Q: How can a helical minibinder cover a largely hydrophobic site while accommodating the polar and charged groups scattered through it? The target is an odorant binding protein from Calyptratae.

Target sequence: MLKSLYANSVTNYKGQRKPLASPMANGIHDSSYTRSKRQVPEAIKELQDILTRSKQECVKKLRVSSAMANKALMFEENPTEKEKCLMACILEKSELMDKNTNRLSVPAITSFAGKISDNNALVISVAEAAAVNCNNMIKTDRPCEAASQINKCISGAMKAHKLKLVY

Starting binder, 86 residues: NPALLFMLVGIIMPLLIFIKPAAKIMRRMKEENGIDVSEEAEKLKFFTRLTYEWIMRQLNEEGSEKAKEMAERVESLYKSIMEELR

A model of the two together, with the target as the first chain:
């Protein structure tokens, strides 16, 4: 993954120019700085709202228990079939998983990466490569199992940084 | 509780998937290829700090022991990213 990310980033990276000394102290960047302070929280909030709404709909649709609805499914090593299908429903309704391919939606992932990074080309390239790499590891055409494999790909990256979802 | 779960997924995933590997790549581009990445590195530090501050605010408002544990791990990740971008 890193070597592929490195190659893609080098080919996508345009010439860099000497940047401004400080974004906070420079009047030239006041509007850009203010826009970024607003844009990043709004993008995160939007994703959170979409996932919350999608979960609520999927909990109702699949008639899952309150205990399952509150479970941190991303770190569940042995999810039940219903837990896999709940995650598949959430990923599909939030459009993070493409319902036609049962894979991560690369455009959705790169779009979010752009929103939180002010279209930083390296962040977008890394996000694209990560999503493609995860999709290449999926070995099923069944939505519930594909969602489980996506979760394992994501949770593996989080475990490498000693992060665990609170729930 | 479900809101905290989705908030953490929506915030932490970009930190794990996009920012730290991107920071490592920037460092290698500078060290191995001599590419001047200073402007992009400063922008990434800035957005990383904004994301980190937002996460810490949410976790402090939650205030539970689990939120405090997560805050320590997020801070550790943040420091690791900033070290890569040094």
């Amino acid at each position: 993954m890193l070597k592929s990310l490195y190659a893609n980033s080098v080919t996508n990276y345009k010439g860099q120019r000497k940047p401004l000394a400080s974004p906070m102290a420079n009047g030239i960047h006041d509007s850009s700085y203010t826009r970024s302070k607003r844009q990043v929280p709004e993008a995160i909030k939007e994703l959170q709202d979409i996932l919350t709404r999608s979960k609520q709909e999927c909990v109702k649709k699949l008639r899952v228990s309150s205990a399952m609805a509150n479970k941190a499914l991303m770190f569940e090593e042995n999810p039940t079939e219903k837990e896999k299908c709940l995650m598949a429903c959430i990923l599909e309704k939030s459009e993070l998983m493409d319902k036609n391919t049962n894979r991560l939606s690369v455009p959705a992932i790169t779009s979010f990466a752009g929103k939180i990074s002010d279209n930083n080309a390296l962040v977008i390239s890394v996000a694209e490569a990560a999503a493609v790499n995860c999709n290449n590891m999926i070995k099923t055409d069944r939505p519930c199992e594909a969602a489980s494999q996506i979760n394992k790909c994501i949770s593996g990256a989080m475990k490498a940084h000693k992060l665990k979802l609170v729930y | 509780n479900p809101a905290l779960l989705f908030m953490l997924v929506g915030i932490i995933m970009p930190l794990l998937i996009f920012i730290k590997p991107a920071a490592k790549i920037m460092r290698r581009m500078k060290e191995e290829n001599g590419i001047d990445v200073s402007e992009e590195a400063e922008k990434l530090k800035f957005f990383t700090r904004l994301t980190y501050e937002w996460i810490m605010r949410q976790l402090n408002e939650e205030g539970s022991e689990k939120a405090k544990e997560m805050a320590e791990r997020v801070e550790s990740l943040y420091k690791s990213i900033m070290e890569e971008l040094r």

A: It has to balance burying nonpolar surface against the cost of stripping water from polar groups. Every structure and binding outcome here is a computer prediction, with nothing measured. Each mutant is built from and compared with the working design, the best so far.

Q: Is the binder mutant with F6->P and L8->M an upgrade or a downgrade?

A: Neither; the prediction is a sideways move. In helix 1, position 6 trades the target's I90 for A72 and Y167, while methionine reaches target Q48 where leucine has no steady partner. Proline may be tolerated because it sits near the start of the helix. Neither swap is kept.

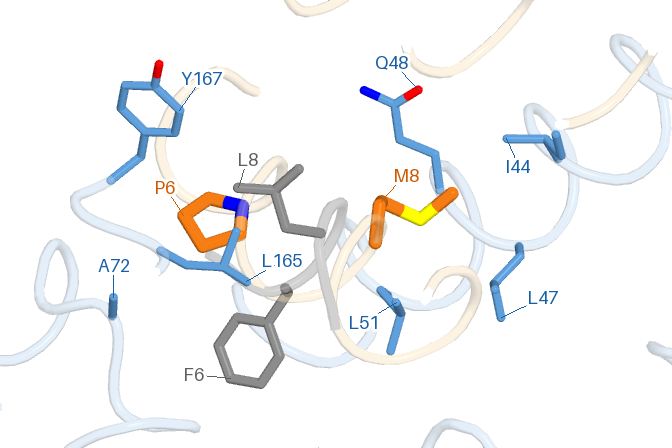
F6->P and L8->M near target Q48, A72 and Y167, with the old binder laid onto the new pose, old side chains gray, new ones orange and target residues blue. Only one of the repeated predictions is pictured each time, with dashes for its possible hydrogen bonds; the text goes by what most predictions agree on, which may be fewer bonds.

Q: Are F47->S and R73->Q tolerated without loss of affinity?

A: Yes, and predicted affinity even improves greatly. In helix 2, phenylalanine lies against target S36, V40, S117 and D118; serine keeps S117 and hydrogen bonds to the backbone of target I116. In helix 3, glutamine replaces a grazing arginine, rests on target L163 and K164, and hydrogen bonds to the latter's backbone. Pairing with backbone groups plausibly helps, but the whole pose shifts too, and neither swap can take sole credit. Both enter the working design.

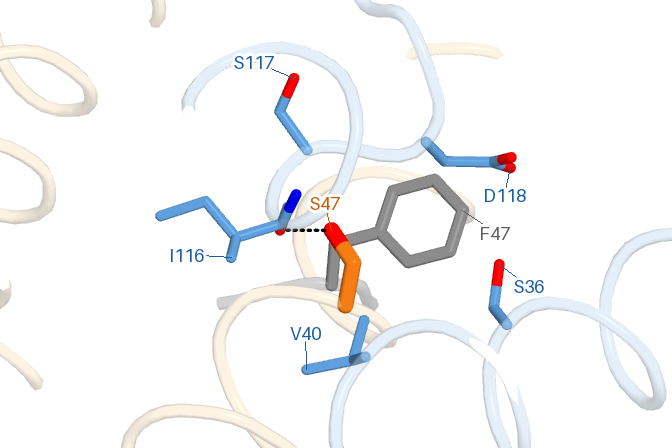
F47->S beside target S36, V40, I116, S117 and D118.

Q: Do L15->F and N33->L reduce the binder's affinity?

A: No, they are predicted to raise it. Both sit in helix 1. The ring at 15 keeps leucine's contacts with target F112 and I116 and adds I109 and A113. Leucine at 33 gives up a hydrogen bond to target Y6 but stays against V10. Fuller nonpolar coverage could explain the gain, though the shares are unknown. Both swaps carry forward.

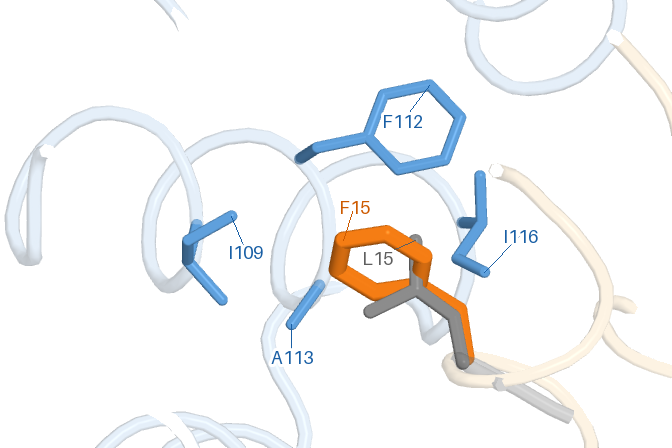
L15->F among target I109, F112, A113 and I116.

Q: Is T51->I a step up or down?

A: Neither, by prediction. This helix 2 side chain moves from target I44 to I116, while binder F15 loses I116 and other helix 1 contacts slip. The added nonpolar surface seems only to redistribute packing, and threonine stays.

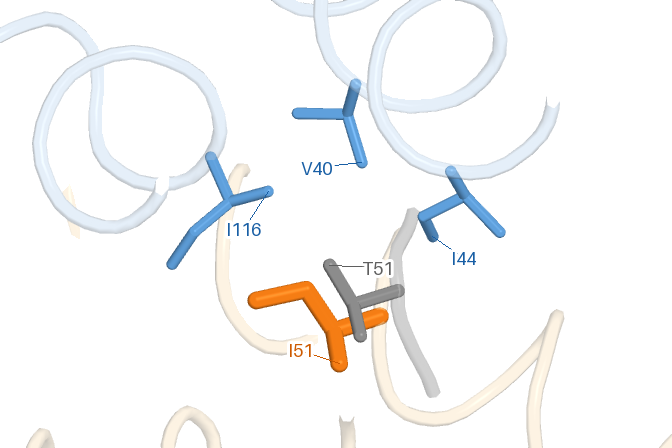
T51->I near target V40, I44 and I116.

Q: Can the binder take F18->I and I25->H without losing affinity?

A: Yes, with modelled affinity about unchanged. In helix 1, isoleucine at 18 keeps target V126 and A127 and exchanges A130 for V123, so an aromatic ring looks optional. Histidine at 25 holds target L122 but loses L5 and Y6, and its neighbors shed contacts too. The contacts don't explain why this costs so little. Neither swap is adopted.

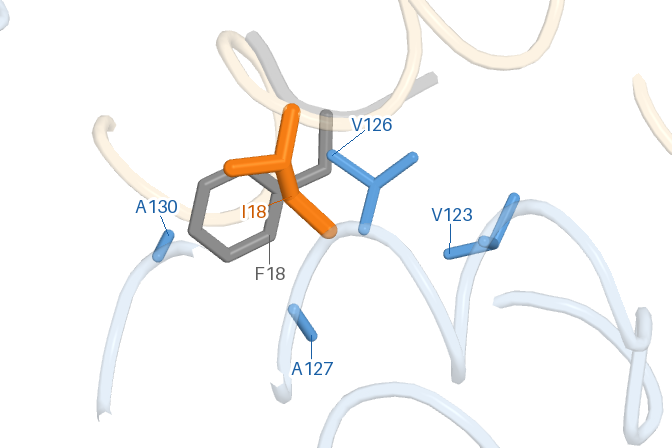
F18->I against target V123, V126, A127 and A130.

Q: Does I17->T weaken binding?

A: No, predicted binding stays about as it is. Isoleucine in helix 1 touches target M158, H161 and L163, whereas the smaller threonine reaches only H161. That extra packing appears dispensable, but the working design stands.

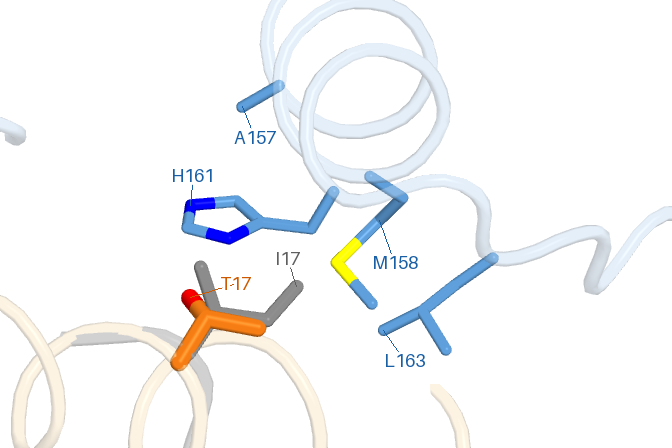
I17->T beside target A157, M158, H161 and L163.

Q: Do I35->M and L50->A make an upgrade or a downgrade?

A: Neither; they compute as roughly level. Methionine in the loop after helix 1 keeps target Y13 and loses K14. Alanine in helix 2 still meets target S36 and V40, as leucine does, suggesting that a short side chain suffices. Both swaps are left behind.

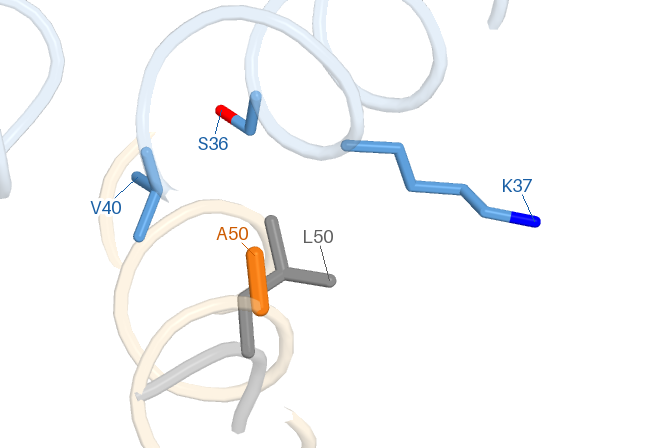
L50->A facing target S36, K37 and V40.

Q: Does affinity survive E39->N with L77->I?

A: No, predicted affinity falls steeply. Beforehand, glutamate in helix 2 forms a salt bridge with target K18 and touches G27, while leucine in helix 3 only brushes target L163. The mutant cannot be placed reliably, so its contacts are unknown. Losing the charge pair is a reasonable suspect, but a beta-branched isoleucine could also disturb the binder's helix. Neither is kept.

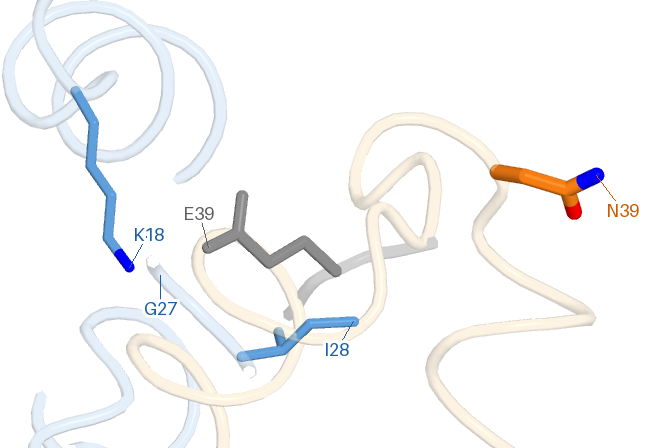
E39->N near target K18, G27 and I28, with the mutant laid onto the earlier design's pose.

Q: Does I35->Y lower affinity?

A: No, expected affinity is much the same. Isoleucine meets target Y13 and K14; tyrosine retains only K14, and the binder's neighboring D36 and V37 also let go of Y13. The loop seems able to rearrange cheaply. Isoleucine stays.

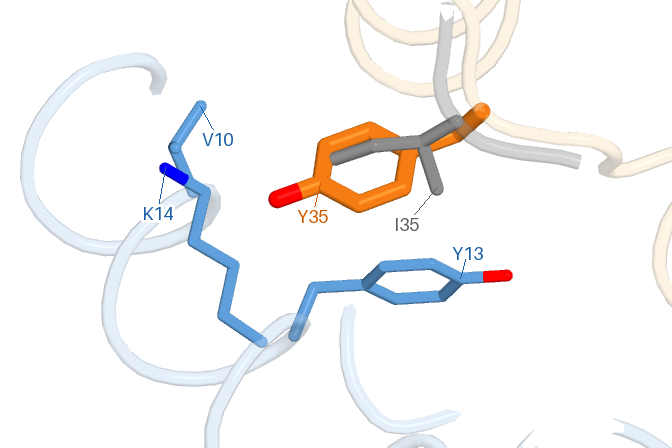
I35->Y beside target V10, Y13 and K14.

Q: Which way does T51->W move binding?

A: Downward, in the prediction. Threonine sits against target I44, whereas tryptophan merely skims V40, I44 and I116. Binder F15 also loses target I116, and the backbone of binder D36 loses its hydrogen bond to target Y13. Since isoleucine is tolerated, the ring is probably too bulky to settle here. The swap is dropped.

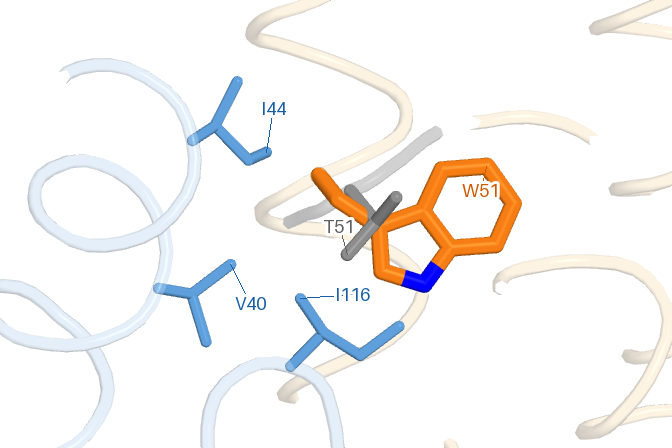
T51->W near target V40, I44 and I116.

Q: Is T51->R tolerated?

A: No, the computed loss of affinity is large. No trustworthy arrangement of the complex emerges, so nothing shows what replaces threonine's contact with target I44. A long, charged side chain presumably suits these close, nonpolar surroundings poorly. Threonine remains.

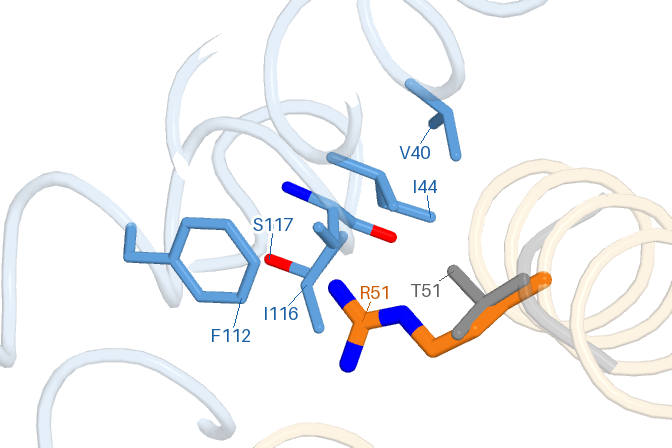
T51->R near target V40, I44, F112 and I116, with the mutant laid onto the earlier design's pose.

Q: Does M13->F cost any affinity?

A: No, the model leaves it about even. Methionine in helix 1 touches target M158 and L163, and phenylalanine keeps only M158. Either hydrophobic side chain apparently serves, and the working design is unchanged.

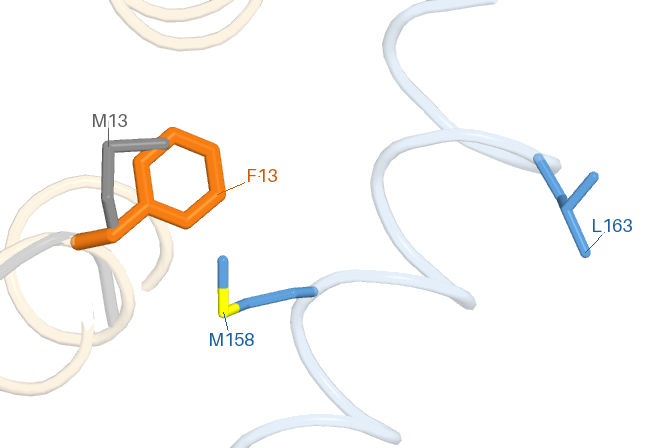
M13->F beside target M158 and L163.

Q: Is M29->K with I35->M better or worse?

A: Neither, as predicted. Methionine at 29 in helix 1 rests on target V10 and Y13, but lysine only grazes L122. Position 35 leaves target Y13 and K14 without finding a steady partner. A new hydrogen bond from binder E40 to target N120 might compensate, or this patch may contribute little. Neither swap is retained.

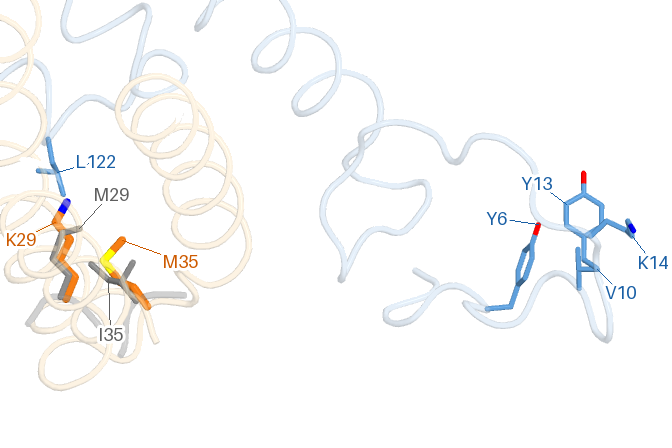
M29->K and I35->M near target V10, Y13, K14 and L122.

Q: Can P21->E be made without sacrificing affinity?

A: Yes, and predicted affinity improves. Glutamate keeps proline's contact with target V126 and adds packing and a hydrogen bond with H161. Nearby, binder I17 gains target A157, and binder I25 gains target S9. Proline lacks the backbone NH that a helix uses for hydrogen bonding, so removing it from within helix 1 may matter as much as the new bond. This swap joins the working design.

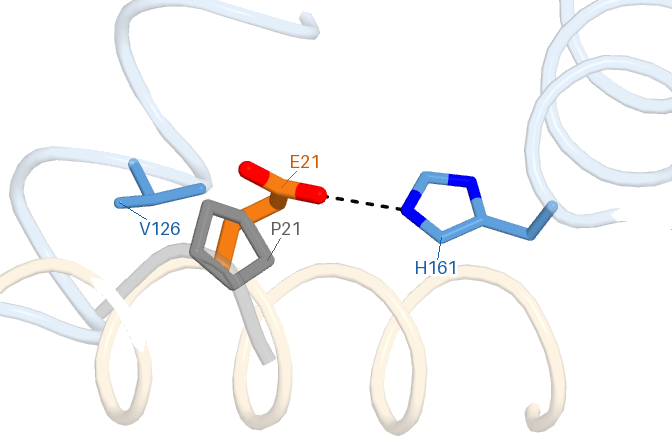
P21->E beside target V126 and H161.

Q: Do E21->N and L33->K reduce affinity?

A: No, computed affinity holds about steady. Asparagine loses target H161, keeps V126 and picks up L2, while lysine meets target V10 as leucine does. This suggests that the gain at 21 owes more to replacing proline than to that particular hydrogen bond, though the paired swap leaves some doubt. Neither carries forward.

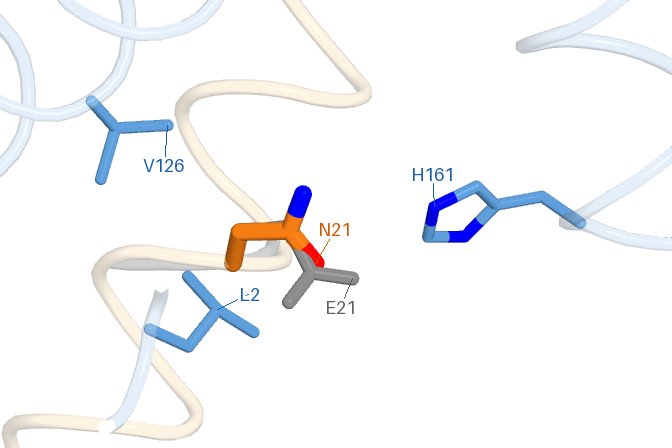
E21->N near target L2, V126 and H161.

Q: Is F15->L with E42->D an upgrade or a downgrade?

A: Neither; it is a sideways move in the model. Leucine loses target I109 but retains F112, A113 and I116, and either acid at 42 in helix 2 hardly reaches target Y33. The ring at 15 thus looks unnecessary in this setting, which cautions against crediting it alone for the earlier gain. The working design stays.

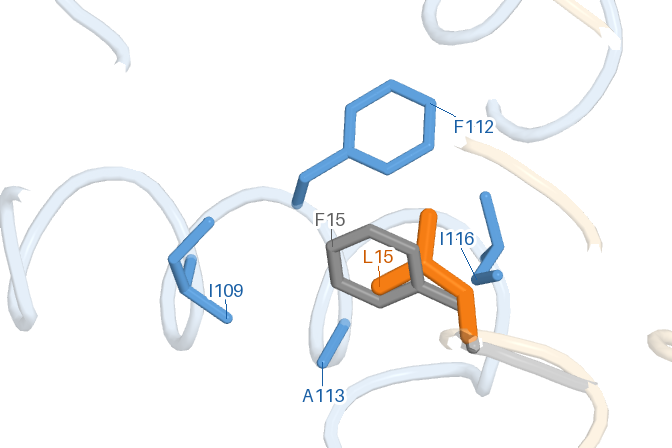
F15->L among target I109, F112, A113 and I116.

Q: Which design comes out best overall?

A: The one carrying L15->F, P21->E, N33->L, F47->S and R73->Q. It is predicted to bind far better than the start, with a confidently modelled interface.

Its sequence: NPALLFMLVGIIMPFLIFIKEAAKIMRRMKEELGIDVSEEAEKLKFSTRLTYEWIMRQLNEEGSEKAKEMAEQVESLYKSIMEELR

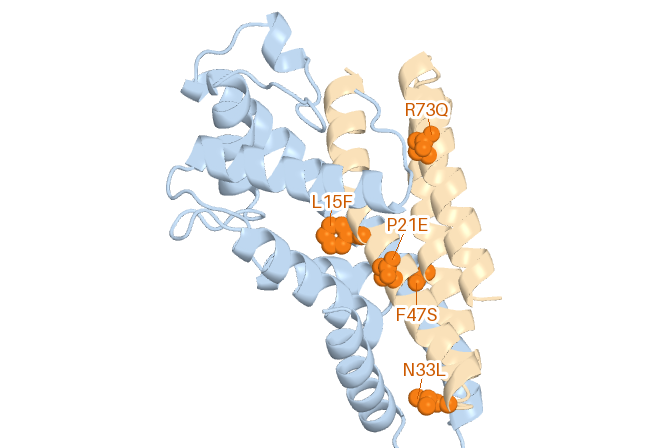
The whole final complex, with the target pale blue, the binder pale orange and side chains that differ from the start as orange spheres.

Q: What does this target want from a binder?

A: The predictions favor a long hydrophobic face on helix 1. Binder M7 and I11 meet target M74, position 15 covers target F112 and I116, and position 18 covers target V126 and A127. Aromatic or branched aliphatic side chains serve at 15 and 18. At 21 they favor glutamate or asparagine over proline.

Around that face, they favor polar partners: serine at 47 together with glutamine at 73, both bonding to the target's backbone. They also favor keeping binder E39 and L77, whose joint replacement is very costly; in the best design, E39 and E40 form salt bridges with target R17.

Binder positions 13, 17, 25, 29, 33, 35 and 50 appear forgiving of the swaps tried. Position 51, near target I44, is more selective: the predictions favor a modest, uncharged side chain such as threonine or isoleucine, and argue against bulky tryptophan and especially arginine.